# Minibinder variants against a nucleoside/nucleotide kinase family protein

The target is a nucleoside/nucleotide kinase family protein from the Terrabacteria group.

Target sequence: MGRVEQHLGGSDADAVVRSLADELLAALDASSGRFLLGITGPPGAGKSTLAGALAAAVGERCGAGVVVVAPLDGFHLSNETLDRLGLRSVKGAPRTFDAAAFAGSLRRLREEPPSTLLWPDFDRVAEATVPDAIPICPESRLVITEGNYLLLDQPWWREVRGLLDQVWYVDAPRDVLRRRLIERQIAGGRREEDAVRHVDESDLPNAELVARTRALADRVIRP

Starting minibinder: MFTIESMSPEAQREFLRLLAEAFRSSGREFSEYRNEMEFLALQQGATEEDFYHLMKAFEAEAAR

Modelled complex:
Amino acid sequence: MGRVEQHLGGSDADAVVRSLADELLAALDASSGRFLLGITGPPGAGKSTLAGALAAAVGERCGAGVVVVAPLDGFHLSNETLDRLGLRSVKGAPRTFDAAAFAGSLRRLREEPPSTLLWPDFDRVAEATVPDAIPICPESRLVITEGNYLLLDQPWWREVRGLLDQVWYVDAPRDVLRRRLIERQIAGGRREEDAVRHVDESDLPNAELVARTRALADRVIRP
Amino acid sequence: MFTIESMSPEAQREFLRLLAEAFRSSGREFSEYRNEMEFLALQQGATEEDFYHLMKAFEAEAAR
């Protein structure tokens, strides 16, 4: 399958998600093993929304146990570790995740015999990892992982692409990303001045870094 | 090129201790030992790329 650009807008958004789910189902039928889909893109682009919508659509057709979402966010380094490294102020940047553990967990899903693997999640209110939050059962034929840095060519991150069957990139204009990210920071309790500073000095530089990887994706999706 | 020999003798001993513990550990404990090794290497002048190459070299040796 070649690179494809699609838009998730207007009155047909549900139809587009169903069409993408149909493609995933066809890919599952063509393979006897587990299919690992990566959904990447800059922060604020809508990766989690797309991942959830696809999981719901596939689960509706094949049973909820066939698909699971395995997010990158649970691999954030702890705030204590970030403080020791002097990286707390740039939480969200590539170095603030345990990329080695993420790549290792993907490798286990790909290479190890079927068994239940426990995957971490992230609590945005507590700003903390929730260990063992997501069981990935042997019958899960589709695993959707989503995160900013799935195509990044940096230590440990560069190992991720080879562990995924396909990677889809969710794109959005910079001004849309900025607005969403500021709103997210304020909703999370930050003062507006601090939210704007964090977005402009950390989130948007991260988004620019991620944008350089768009050409490496198997598919580009615009919500 | 940064190597383990680039570290002070004291740092070399601590790095190898952490590496041995990491091999005996799994899950979060493994990650914590790896993070401590990275922190130590960075204090000794390594870059993130340097630490990555150290770890990959060690993994290659362990696979023999």

None of these binders has been made or tested, so all structures and binding effects are predictions.

## Helix 3 and the helix 2 face

Variant 1 makes four replacements in the starting binder: E48D, E49R, M55V and E59I. Glu48 forms a salt bridge with the target's Arg95, and Glu49 bridges to its Arg158 while resting on Pro155. Met55 packs against the target's Trp156, which Glu59 only grazes.

The set is expected to hurt badly, so the starting design remains the parent, the best so far. No reliable binding pose emerges. Turning Glu49 positive beside the target's Arg158 could replace attraction with repulsion, though no single replacement is isolated.

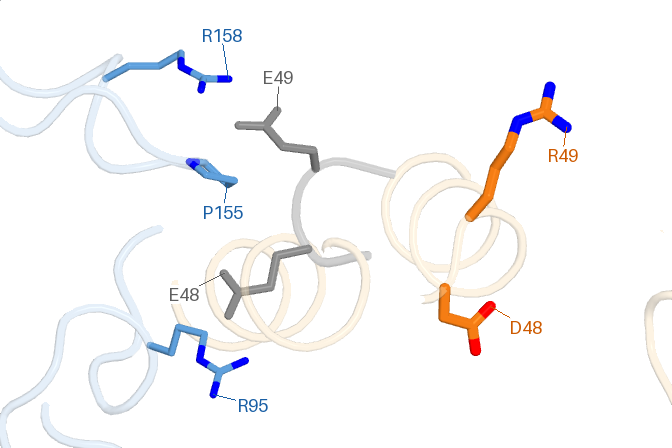
E49R and E48D laid onto the parent's pose near target Arg95, Pro155 and Arg158, with old side chains gray, new ones orange and target residues blue. Each close-up shows one of several predicted models, with close polar atoms joined by dashes; the text counts only contacts that most of the models share.

Variant 2 combines F39Y, E49Y, Y52H and M55Q. Binder Phe39 lies on the target's Arg84 and Leu85, while Tyr52 covers target Pro155, Trp156, Arg158 and Glu159, hydrogen bonding to the last. Glu49 and Met55 hold the target's Arg158 and Trp156, respectively.

These replacements are expected to hurt severely, and the binder cannot be placed with confidence. Removing an acid while making several packing side chains more polar probably weakens both helices' hold.

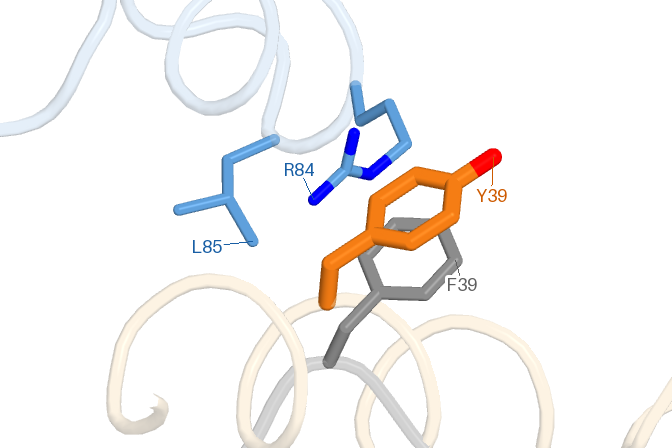
F39Y laid onto the parent's pose beside target Arg84 and Leu85.

Variant 3 carries E5D, S31N, E38R and Q43G. Of the old binder residues, only Ser31 has a steady partner, through a hydrogen bond to the target's Asp98.

The combination is expected to help and becomes the parent. Asn31 packs on the target's Ala101, the unchanged binder Asn35 now bonds to Asp98, and Arg38 donates a hydrogen bond to the backbone of target Arg95. Asp5 and Gly43 make no lasting contact, and Glu48 loses its salt bridge. The new helix 2 contacts may outweigh that loss, but the credit belongs to the group.

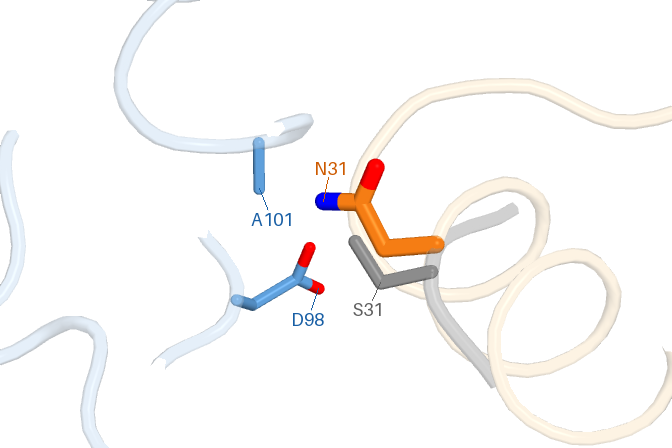
S31N beside target Asp98 and Ala101.

## Positions away from the interface

Variant 4 introduces A20D in helix 1 and F30R in helix 2. Neither Ala20 nor Phe30 touches the target consistently.

This pair is expected to help, and both replacements carry forward. Asp20 and Arg30 also stay clear of the target, so contacts do not explain the gain.

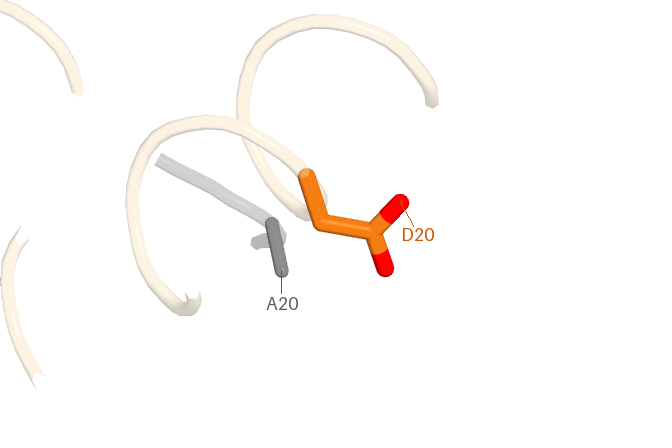
A20D, with no target residue near enough to be drawn.

## The polar contacts of helices 2 and 3

Variant 5 tries E36K, R38L, L42I and E49D. In the parent, Glu36 and Glu49 pair with the target's Arg84 and Arg158, Arg38 bonds to the backbone of its Arg95, and Leu42 brushes its Leu85.

A large loss follows: the set is expected to hurt, with no dependable pose. Lys36 would face a like charge, leucine cannot supply Arg38's hydrogen bond, and the shorter Asp49 may fall short of its partner.

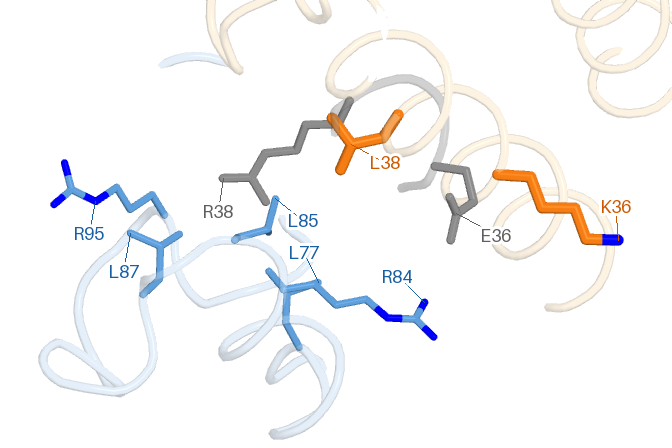
R38L and E36K near target Leu77, Arg84, Leu85, Leu87 and Arg95.

Variant 6 pairs R34Y with K56H. Binder Arg34 forms a salt bridge with the target's Asp98 and packs on its Ala100; Lys56 bridges to target Glu159.

Together they are expected to hurt considerably. Tyr34 only skims the target's Ala100 and Trp156, while His56 packs on Trp156 and hydrogen bonds to Glu159. The rings apparently cannot make up for the lost charge pairing with the target's acids.

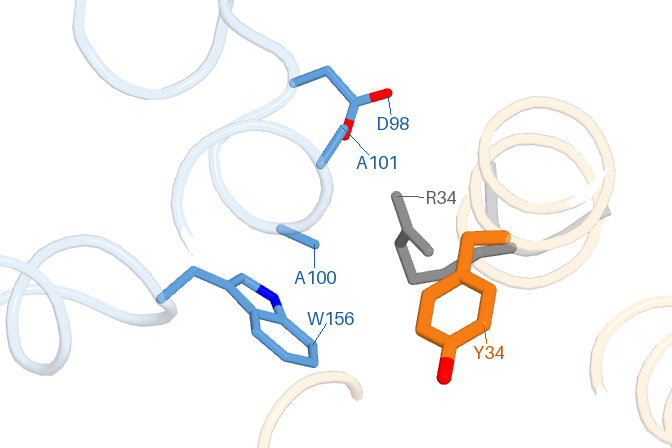
R34Y among target Asp98, Ala100, Ala101 and Trp156.

Variant 7 makes R28Y, N31A, E36Q and E48L. Arg28 rests on the target's Pro131, Asn31 on its Ala101, and Glu36 pairs with its Arg84. Glu48 has only marginal contact with target Arg95 and Pro155.

The result is expected to hurt greatly, and its placement is uncertain. Glutamine keeps Glu36's shape but lacks the charge that suits an arginine, one possible cause among several.

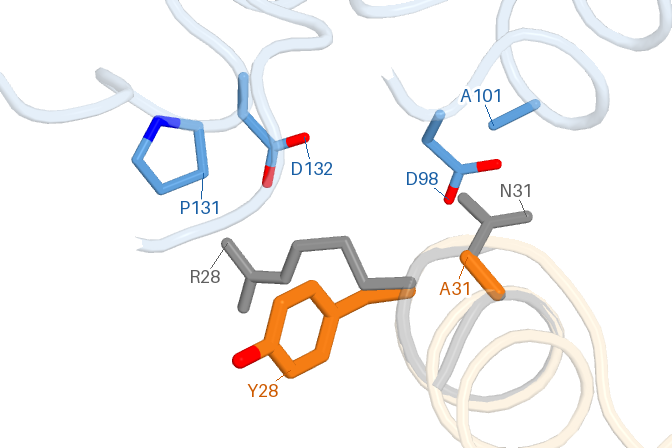
R28Y and N31A laid onto the parent's pose near target Asp98, Ala101, Pro131 and Asp132.

Variant 8 brings together E36K, F39L, E48K and E49L. The three binder glutamates sit by the target's Arg84, Arg95 and Arg158, in that order, with Glu48 scarcely in contact. Phe39 covers target Arg84 and Leu85.

This is expected to hurt heavily, and no convincing complex forms in the model. The likely problem is electrostatic, since acids vanish and lysines appear opposite target arginines.

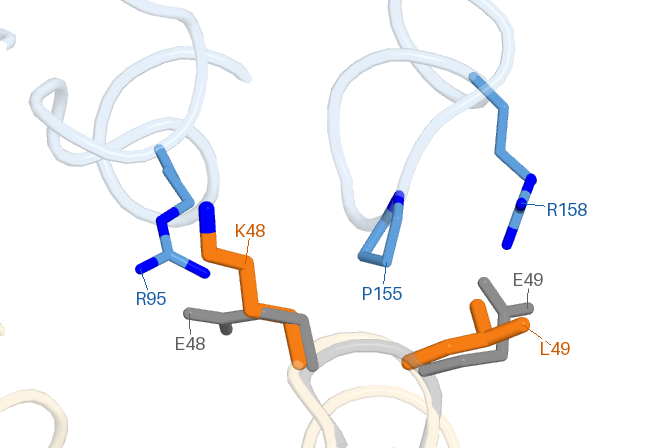
E48K and E49L laid onto the parent's pose by target Arg95, Pro155 and Arg158.

Variant 9 contains N35G, R38N, E48M and E49D. Asn35 and Arg38 hydrogen bond to the target's Asp98 and Arg95 backbone. Glu48 grazes target Arg95 and Pro155, and Glu49 bridges to Arg158.

The replacements are expected to hurt by a wide margin, leaving the pose unresolved. Glycine removes a bonding side chain and may loosen helix 2, while Asn38 and Asp49 have less reach than their predecessors.

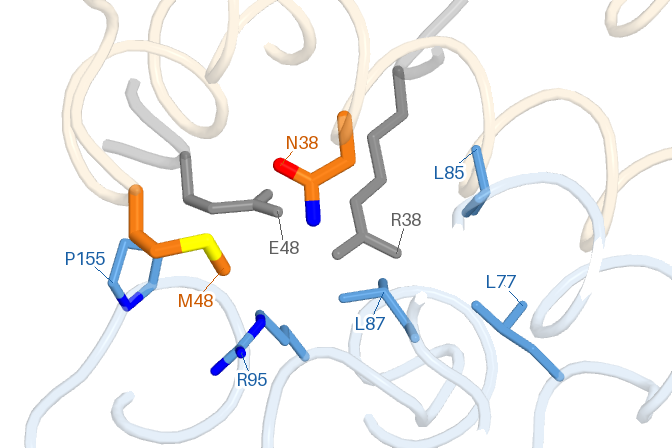
R38N and E48M near target Leu77, Leu85, Leu87, Arg95 and Pro155.

Variant 10 tests N35Q, R38Q, F39Y and K56A. The parent uses these positions to engage the target's Asp98, Arg95 backbone, Arg84 and Leu85, and Glu159, respectively.

The variant is expected to hurt substantially. Gln35 keeps the bond to target Asp98 and adds packing on Leu77, and Tyr39 retains the old ring's contacts. However, Gln38 and Ala56 have no steady partners, and binder Arg28 leaves the target's Pro131. These losses probably dominate.

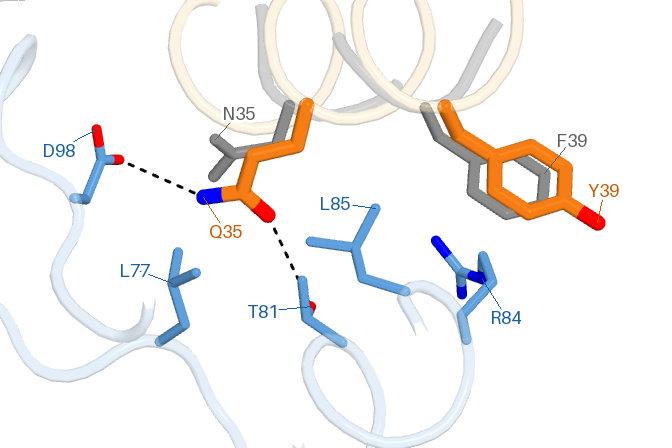
N35Q and F39Y with target Leu77, Thr81, Arg84, Leu85 and Asp98.

## The charged and aromatic positions

Variant 11 couples E48M with K56N. Binder Glu48 lightly touches the target's Arg95 and Pro155, whereas Lys56 makes a salt bridge with its Glu159.

The pair is expected to hurt sharply and yields no trustworthy pose. Short, neutral asparagine cannot reproduce the lysine's bridge, although methionine may share the blame.

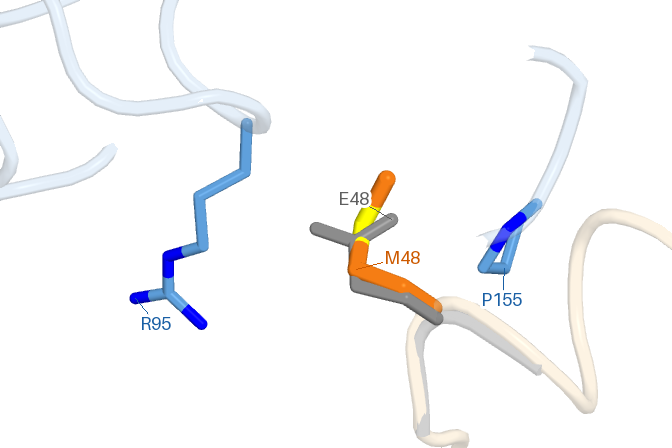
E48M laid onto the parent's pose beside target Arg95 and Pro155.

Variant 12 makes Y52K and K56D. Tyr52 spreads over the target's Pro155, Trp156, Arg158 and Glu159, and both old residues form polar contacts with Glu159.

These are expected to hurt a great deal, with the binding mode left unclear. Lysine lacks tyrosine's broad packing surface, and Asp56 would plausibly repel the target's glutamate.

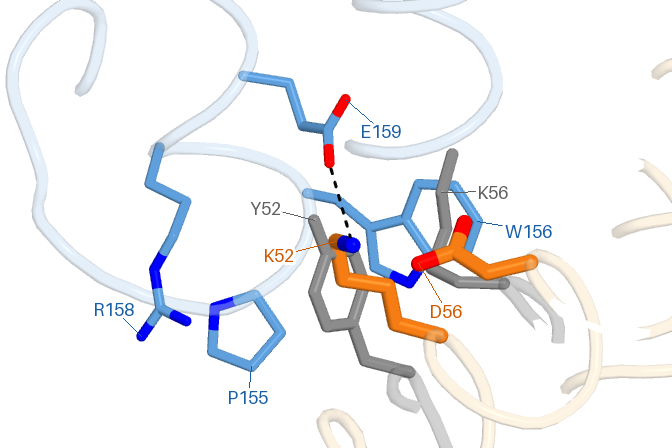
Y52K and K56D near target Pro155, Trp156, Arg158 and Glu159.

Variant 13 makes E48D alone. The parent's Glu48 sits at the fringe of the target's Arg95 and Pro155.

Shortening this acid is expected to help, and the variant becomes the parent. Asp48 forms a salt bridge with target Arg95, although binder Arg38 now lies close to that same positive charge. Aspartate seems to position its carboxylate better here. Its presence in variant 1, on an earlier parent, shows how companion replacements can mask a useful one.

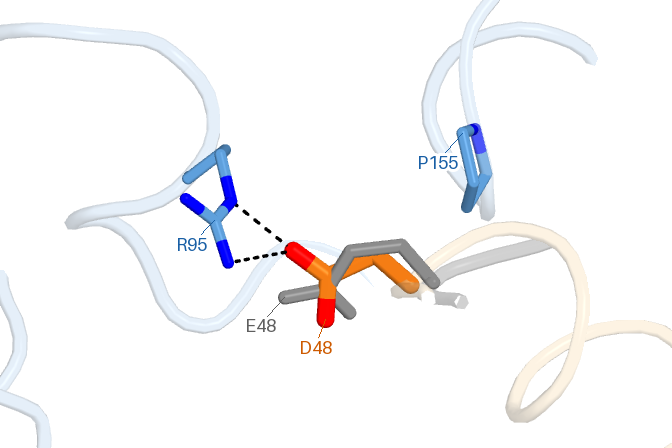
E48D beside target Arg95 and Pro155.

Variant 14 combines R34H, E36S, F39Y and K56Y. Binder Arg34, Glu36 and Lys56 form salt bridges with the target's Asp98, Arg84 and Glu159, and Phe39 packs on its Arg84 and Leu85.

The set is expected to hurt markedly, and no pose is well supported. Swapping complementary charges for largely neutral side chains is the likeliest explanation.

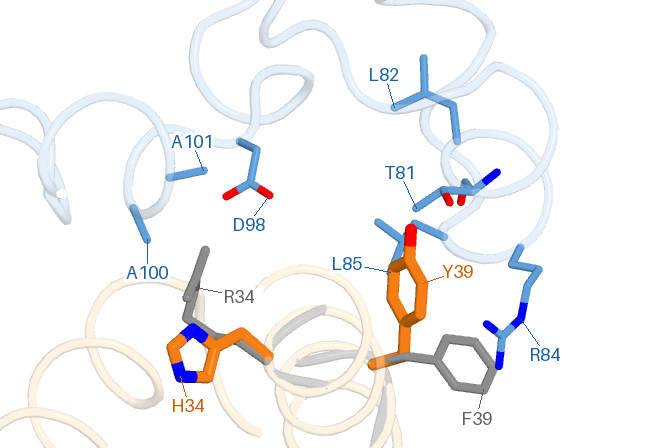
R34H and F39Y laid onto the parent's pose near target Thr81, Leu82, Arg84, Leu85, Asp98, Ala100 and Ala101.

Variant 15 joins D48A and F51W. Asp48 pairs with the target's Arg95, and Phe51 lies against its Trp156.

The two are expected to hurt strongly. Ala48 merely brushes target Pro155, and Trp51 packs on Trp156 without gaining another partner. Binder Arg38 no longer crowds Arg95, but that relief appears too small to offset the missing salt bridge or any cost of the larger ring.

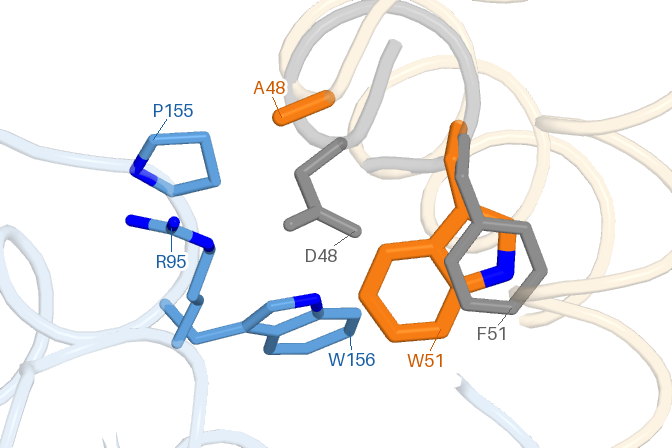
D48A and F51W with target Arg95, Pro155 and Trp156.

Variant 16 makes the single replacement R38M. Binder Arg38 hydrogen bonds to the backbone of target Arg95 while sitting near its like-charged side chain.

Methionine is expected to hurt, though less than the earlier setbacks. Met38 packs on the target's Leu85, and binder Arg34 and Phe39 gain packing on Trp156 and Thr81. The backbone bond disappears, as does the one between binder Asn35 and target Asp98. Those hydrogen bonds seem worth more than the added packing and reduced repulsion.

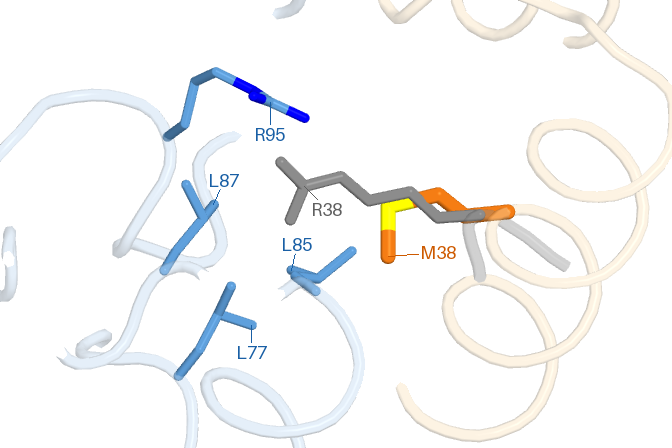
R38M among target Leu77, Leu85, Leu87 and Arg95.

## What the target wants from a binder

The best design is variant 13, which carries E5D, A20D, F30R, S31N, E38R, Q43G and E48D. It is predicted to be far better than the starting binder, with a confidently modelled interface.

Final minibinder: MFTIDSMSPEAQREFLRLLDEAFRSSGRERNEYRNEMRFLALGQGATDEDFYHLMKAFEAEAAR

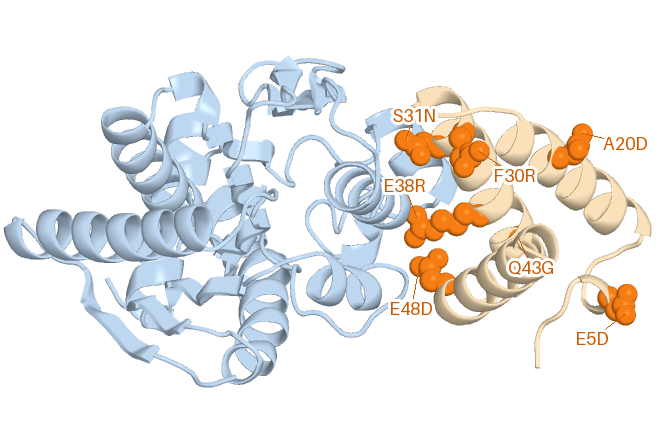
The whole final complex, with the target pale blue, the binder pale orange and side chains that differ from the start as orange spheres.

The predictions favor matching the target's charges. Binder Glu36, Asp48 and Glu49 meet target Arg84, Arg95 and Arg158, while binder Arg28, Arg34 and Lys56 meet target Asp132, Asp98 and Glu159. Hydrogen bond donors suit binder positions 35 and 38, facing the target's Asp98 and Arg95 backbone.

They also favor keeping the packing side chains: binder Phe39 on target Arg84 and Leu85, Asn31 on Ala101, and Phe51, Tyr52 and Met55 around Trp156, with Tyr52 also bonding to Glu159.

The clearest preferences, each isolated by a single replacement, are aspartate over glutamate at binder position 48 and arginine over methionine at 38. The rest is inferred from contacts and combined replacements, which argue against reversing or neutralizing paired charges, stripping the aromatic patch, or trading polar bonds for extra packing.